Biochemist: What are we starting from?

Structural biologist: A 77-residue minibinder and its target, a DUF7693 domain-containing protein from Burkholderiaceae. Every structure and binding effect here is a computed prediction, not a bench measurement.

Biochemist: The target sequence is MSAIQASEIVEVFRQALRGEIAVKVEGDESWDKIYCGDVEFMFGEWRIVVFNDCSEFDYVSSALAPDGREGEFDDWWPGSPVDMLTMEELAAMENLVESLEPEVRA

And the starting binder is SERERAERLRRLVEALWSKYESEFLAVMDAPDPARAAKALIYRIIDLELPDPALSRERRQVRAALFYRWSRVAKARQ

Folding the sequences together gives this model.
Amino acid sequence: MSAIQASEIVEVFRQALRGEIAVKVEGDESWDKIYCGDVEFMFGEWRIVVFNDCSEFDYVSSALAPDGREGEFDDWWPGSPVDMLTMEELAAMENLVESLEPEVRA
Amino acid sequence: SERERAERLRRLVEALWSKYESEFLAVMDAPDPARAAKALIYRIIDLELPDPALSRERRQVRAALFYRWSRVAKARQ
Repeated sequence: MSAIQASEIVEVFRQALRGEIAVKVEGDESWDKIYCGDVEFMFGEWRIVVFNDCSEFDYVSSALAPDGREGEFDDWWPGSPVDMLTMEELAAMENLVESLEPEVRA
Repeated sequence: SERERAERLRRLVEALWSKYESEFLAVMDAPDPARAAKALIYRIIDLELPDPALSRERRQVRAALFYRWSRVAKARQ
């Protein structure tokens, strides 16, 4: 059995902040248009679902690693990958995802 | 220990879900269910964990209630 560690997700977030991997929002709405709810992203080859709470990058609902390992909220809780970021890193993540535009809906 | 704390928090989340279950289900029928669920959960936290010094626990319980609500809401669709 393989388990995704919270620290792996934290490093993925940090790679995104350093510009080392591309970040895309999946679906047809941007982060800032969703008042409250799960938002699916691709962080490089990682699929990560993050809960948006009024524009806050609140918690990771689920993750799928490039090697097929899956993780979910209950695997880490009461811990959280988001809580391992510094306040500065968290603010930068929120700015980054807020700037993402989804593909235009056909 | 951290394991004992985690177990206490899990039991608290279960207890709060059970105590407010009818309200958690009712907000799924609201015009904006996620907005209603947020309002409910923040109220529960303020009523049941009112000490602002417990900010870490308040955040952890809030997240667990919302995650559970989201899963139940998706299962009903």

How do they sit together?

Structural biologist: The binder's first helix rests Ala6, Leu9, Arg10 and Val13 against the target's Trp77–Pro78 loop. Its second helix reaches target Asp53 with Lys38 and Tyr42. Its third lies across the target's aromatic Phe51, Tyr59 and Phe73, while basic side chains pair with surrounding aspartates. This design is our template until a mutant outperforms it.

Biochemist: Is binding lower or higher after R59Q with R62H?

Structural biologist: Much lower, in the prediction. In the third helix, binder Arg59 forms salt bridges with target Asp58 and Asp83, and Arg62 grazes Asp58. Neither replacement keeps a steady contact. Removing positive charge beside an acidic patch probably explains the loss.

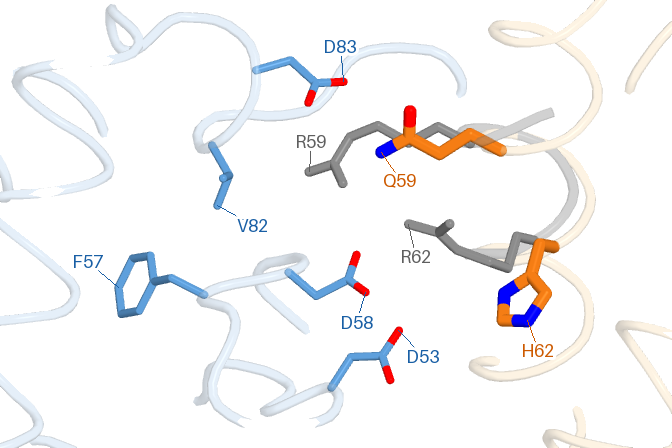
R59Q and R62H near target Asp53, Asp58 and Asp83, with old side chains gray, new ones orange and target residues blue. Only one of the repeated predictions is pictured each time, with dashes for its possible hydrogen bonds; a bond that most other predictions lack is treated as absent in the text.

Biochemist: Does Y67R with R71D make the binder stickier?

Structural biologist: No, it is predicted to be far less sticky. Binder Tyr67 lies against target Tyr59, Ser61 and Phe73 and hydrogen-bonds to Glu72. Arginine pairs with Glu72 and still touches Phe73, but abandons the others. Binder Asp71 also loses arginine's salt bridge to target Asp74, so either edit could be responsible.

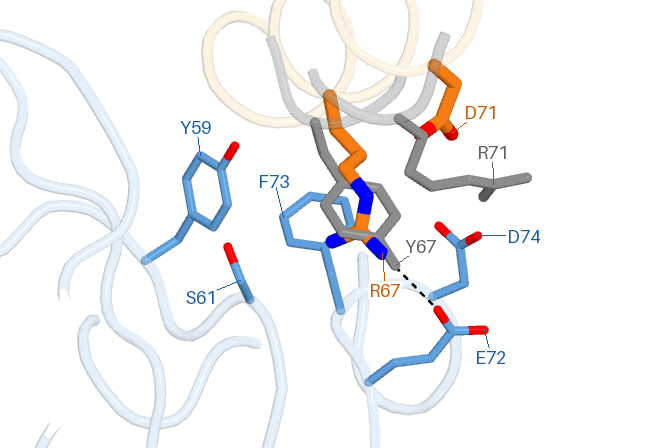
Y67R and R71D beside target Tyr59, Glu72, Phe73 and Asp74.

Biochemist: Suppose the template acquires A63K and Y67H. Which way does binding move?

Structural biologist: Downward, most likely. Binder Lys63 reaches beyond alanine to target Asp58 and Asp83, but binder Arg59 lets go of Asp58. The smaller His67 keeps touching target Tyr59 and Phe73 without tyrosine's hydrogen bonds. The new contacts apparently don't cover the losses.

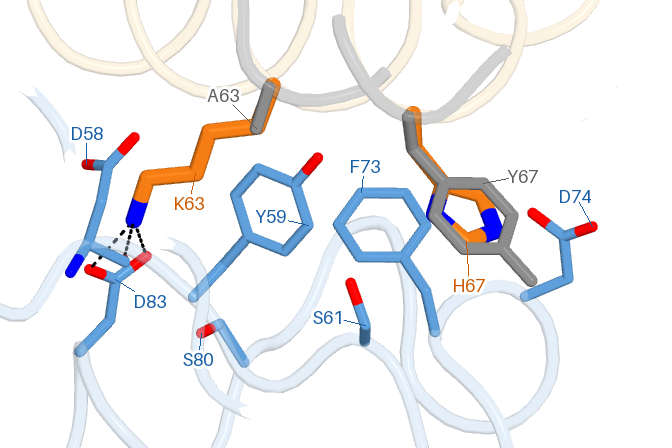
A63K and Y67H among target Asp58, Tyr59, Phe73 and Asp83.

Biochemist: With F66M and S70M, would you call it a stronger or weaker binder?

Structural biologist: Stronger, as modelled. Binder Met66 keeps phenylalanine's contact with target Phe51 and trades Cys36 for Tyr59. Binder Ser70 only brushes target Tyr59, whereas Met70 settles against Asp38 and Phe51. Flexible, hydrophobic methionines plausibly fit this aromatic surface well. Both edits join the template.

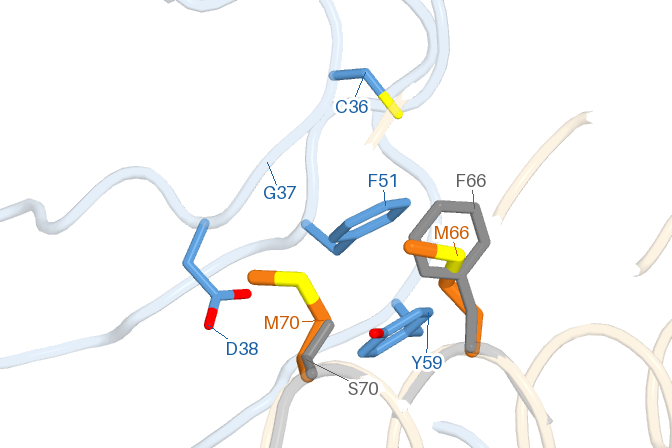
F66M and S70M against target Cys36, Asp38, Phe51 and Tyr59.

Biochemist: Is binding lower or higher after A34P with R59Y?

Structural biologist: Predicted lower. In the second helix, binder Pro34 touches target Cys36 just as alanine does. Binder Tyr59 hydrogen-bonds to target Ser80 and the Asp58 backbone, but cannot make arginine's salt bridges. I suspect the missing charge, though proline may contribute.

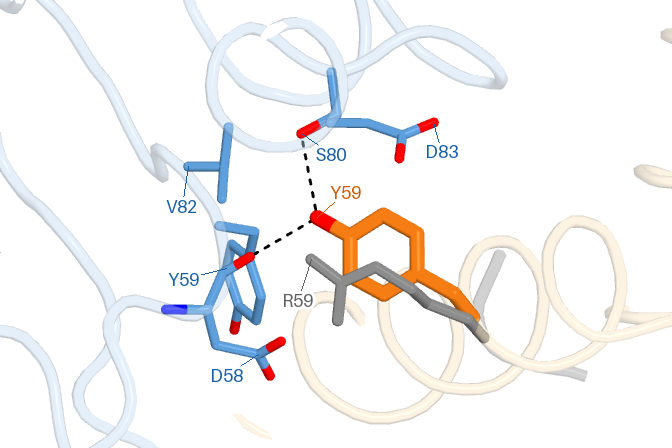
R59Y near target Asp58, Ser80 and Asp83.

Biochemist: Does L9F make it stickier?

Structural biologist: No, far less sticky in the model. Binder Leu9 nestles against target Trp77 and Pro78. With phenylalanine, the binder adopts a different pose, putting that residue by target Cys36 and Phe51. The original seat may not accommodate a bulky ring.

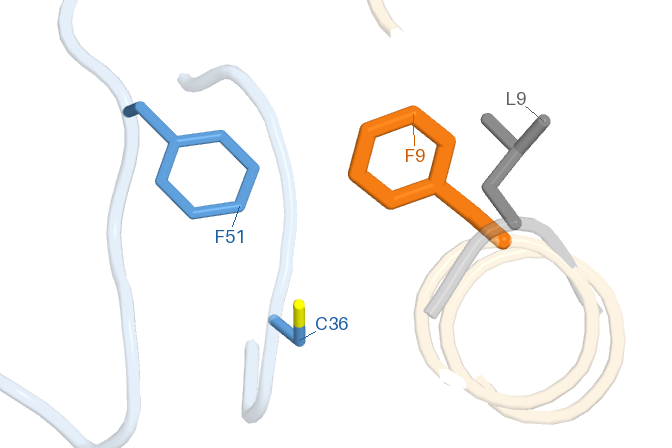
L9F near target Cys36 and Phe51, with the old binder laid onto the new pose.

Biochemist: If the template takes Y42M and M70N, where does binding go?

Structural biologist: Down, by prediction. Binder Met42 lacks the hydroxyl that hydrogen-bonds to target Asp53. Binder Asn70 gains a hydrogen bond to target Tyr59 but gives up methionine's contacts with Asp38 and Phe51. Either loss could matter.

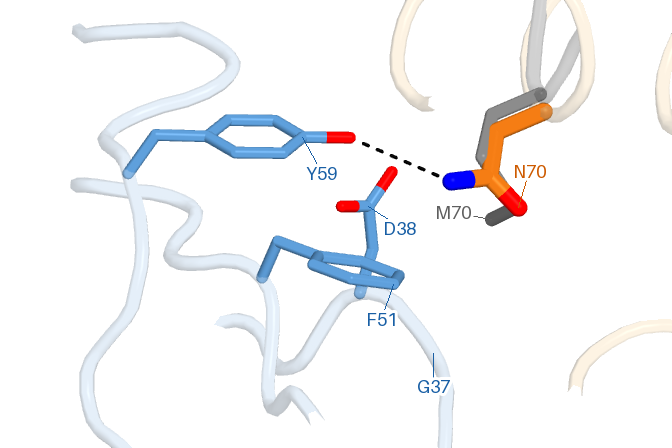
M70N beside target Asp38, Phe51 and Tyr59.

Biochemist: Would L9E give a stronger or weaker binder?

Structural biologist: A much weaker one is predicted. The pose changes again, and binder Glu9 finds no lasting partner. A charged group should be a poor substitute for leucine against the nonpolar rings of target Trp77 and Pro78. Taken with phenylalanine, this suggests both shape and hydrophobicity count here.

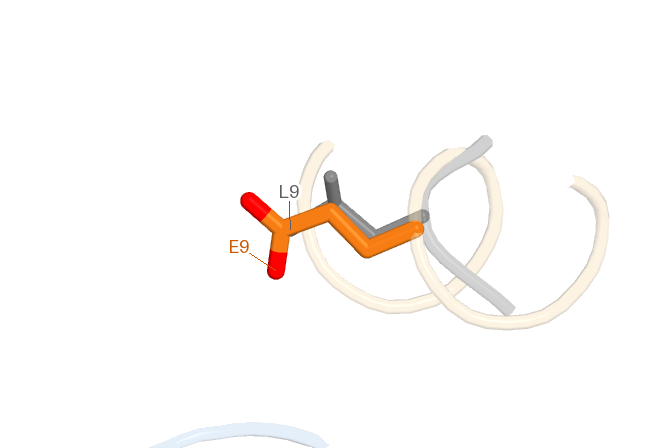
L9E, with the old binder laid onto the new pose and no target residue close enough to draw.

Biochemist: Is binding lower or higher after A34V with A63Q?

Structural biologist: Higher, in the prediction. Binder Val34 keeps alanine's contact with target Cys36 and extends to Phe51. Binder Gln63 lies along target Tyr59 and Phe73 and hydrogen-bonds to Asp58, including its backbone. Binder Arg62 also pairs with target Asp53. I can't divide the credit, and both edits enter the template.

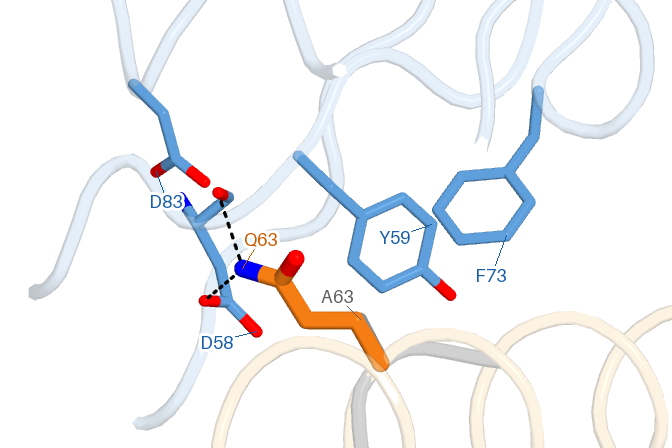
A63Q among target Asp58, Tyr59, Phe73 and Asp83.

Biochemist: Does Q60H make it stickier?

Structural biologist: No, it is computed to be much less sticky. Binder His60 preserves glutamine's packing and hydrogen bonds at target Trp77 and Pro78. Elsewhere, binder Tyr42 loses its hydrogen bond to target Asp53, but the contacts don't really explain so large a drop.

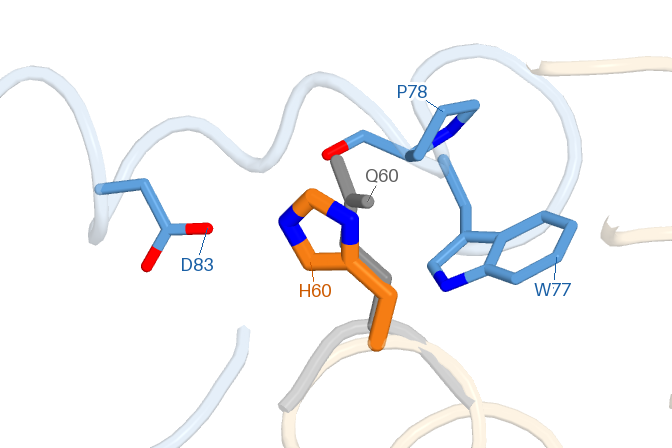
Q60H beside target Trp77 and Pro78.

Biochemist: If the template acquires R10A, which way does binding move?

Structural biologist: Probably nowhere; the prediction stays flat. Binder Arg10 leans on target Trp77, which alanine scarcely reaches, so that contact seems dispensable. With no gain, the template keeps arginine.

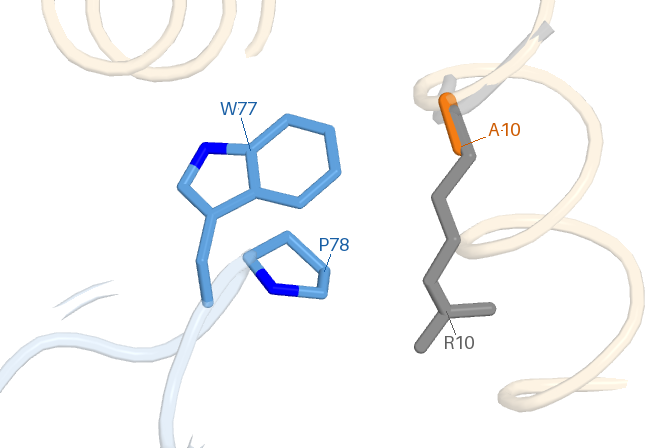
R10A near target Trp77 and Pro78.

Biochemist: With M66V and M70Y, is it stronger or weaker?

Structural biologist: Far weaker, as modelled. Binder Val66 still touches target Phe51 and Tyr59, and Tyr70 adds Gly37 to methionine's partners. However, binder Val34 loses target Phe51, and binder Arg35 loses Cys36. These stiffer shapes may unsettle the neighboring helix.

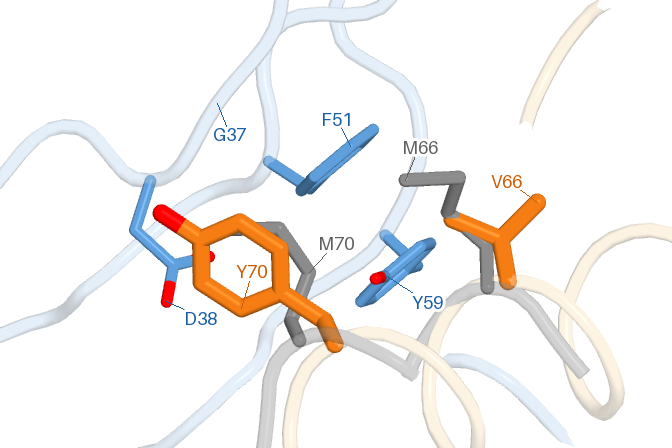
M66V and M70Y against target Gly37, Asp38, Phe51 and Tyr59.

Biochemist: Is binding lower or higher after Q63E?

Structural biologist: Predicted much lower. Binder Glu63 has nearly glutamine's shape and still touches target Tyr59 and Phe73. But it loses the hydrogen bonds to Asp58 and brings negative charge close to Asp58 and Asp83, so repulsion is the likely cause.

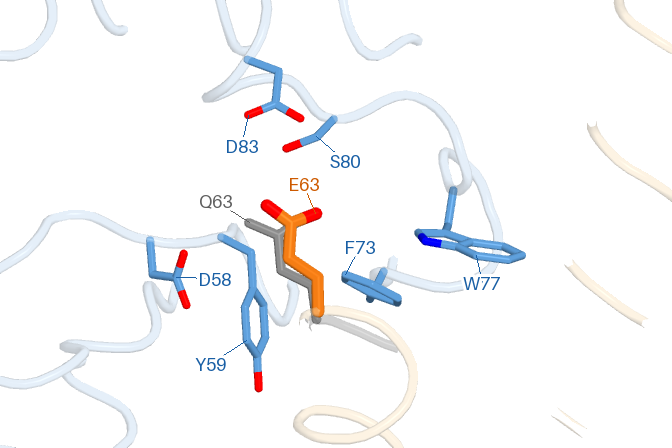
Q63E among target Asp58, Tyr59, Phe73 and Asp83.

Biochemist: Does M66R make it stickier?

Structural biologist: No, less sticky in the model. Binder Arg66 touches target Phe51 and Tyr59, as methionine does, but finds no salt bridge, and binder Met70 slips off target Asp38. Even on an acidic target, an unpaired charge among aromatic rings is probably costly.

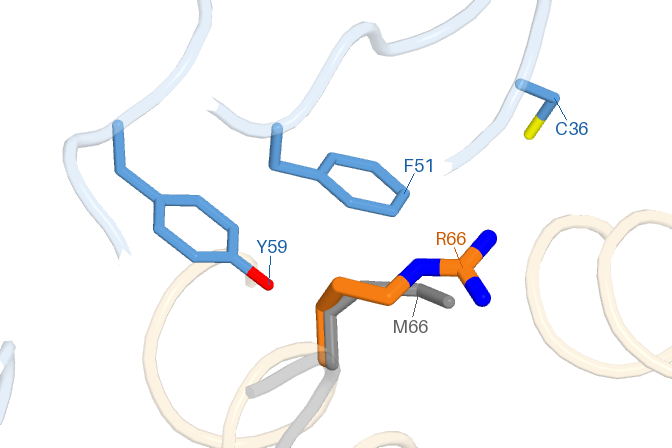
M66R beside target Cys36, Phe51 and Tyr59.

Biochemist: And if the template acquires M66Y, where does binding go?

Structural biologist: Sharply downward, most likely. Binder Tyr66 keeps methionine's partners, adds target Cys36 and hydrogen-bonds to Asp53. Yet binder Val34, Arg35 and Lys38 lose packing against target Phe51, Cys36 and Asp53, respectively. The ring seems to win its contacts by crowding the second helix.

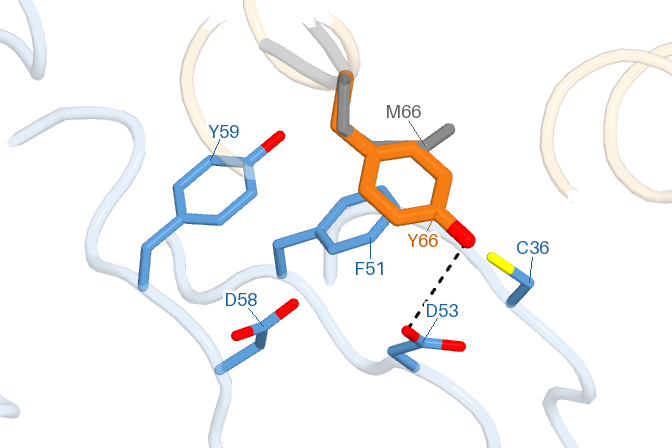
M66Y among target Cys36, Phe51, Asp53 and Tyr59.

Biochemist: Would R35Y give a stronger or weaker binder?

Structural biologist: Stronger, by prediction. Binder Arg35, in the second helix, lies against target Tyr35 and Cys36 without a salt bridge. The new tyrosine covers target Cys36 and Cys54 instead, and a ring plausibly suits those sulfur-bearing residues better than a charge does. The template takes this edit.

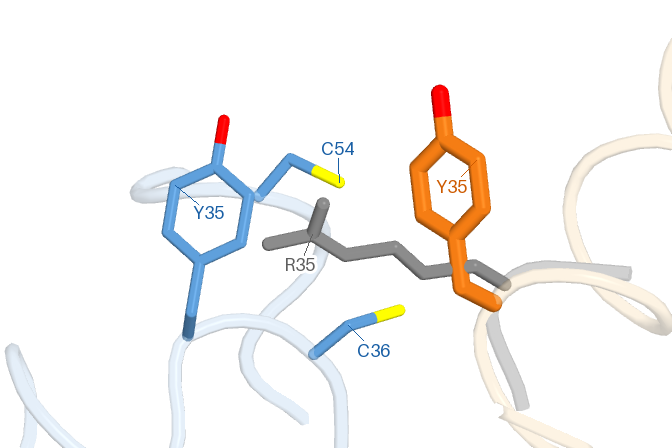
R35Y near target Tyr35, Cys36 and Cys54.

Biochemist: Is binding lower or higher after R71K?

Structural biologist: Neither; the prediction is essentially the same. In this template, binder Arg71 has no steady partner, and lysine merely skims target Glu72 and Asp74. The charge is conserved and little else changes, so arginine stays.

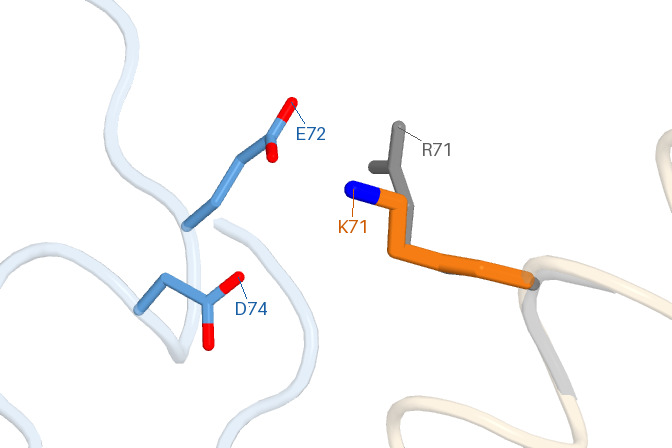
R71K near target Glu72 and Asp74.

Biochemist: Which design comes out best overall?

Structural biologist: The one carrying A34V, R35Y, A63Q, F66M and S70M. It is predicted to bind far better than the start, with a confidently modelled interface.

Its sequence is SERERAERLRRLVEALWSKYESEFLAVMDAPDPVYAAKALIYRIIDLELPDPALSRERRQVRQALMYRWMRVAKARQ

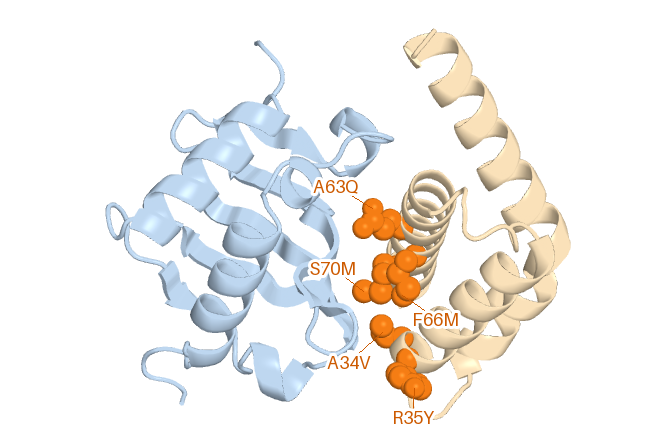
The final complex, with the target pale blue, the binder pale orange and side chains that differ from the start as orange spheres.

Biochemist: So what does this target want from a binder?

Structural biologist: The predictions favor well-fitted hydrophobic contacts bordered by partners for the target's acids. On the binder, that means Leu9 and Gln60 at the target's Trp77–Pro78 loop, Val34 and Tyr35 over its cysteine patch, and flexible Met66 and Met70 by its Phe51. Binder Tyr67 spans target Tyr59 and Phe73, although it is never changed alone.

For the acids, they favor keeping binder Arg59 and Arg62 by target Asp58, a neutral hydrogen-bond donor such as Gln63 beside them, and binder Lys38 and Tyr42 at target Asp53. Binder positions 10 and 71 look more tolerant.

They disfavor negative charge at binder position 63, a ring or charge at 9 or 66, and histidine at 60. Extra contacts from one side chain seem to be a poor bargain when its neighbors lose theirs.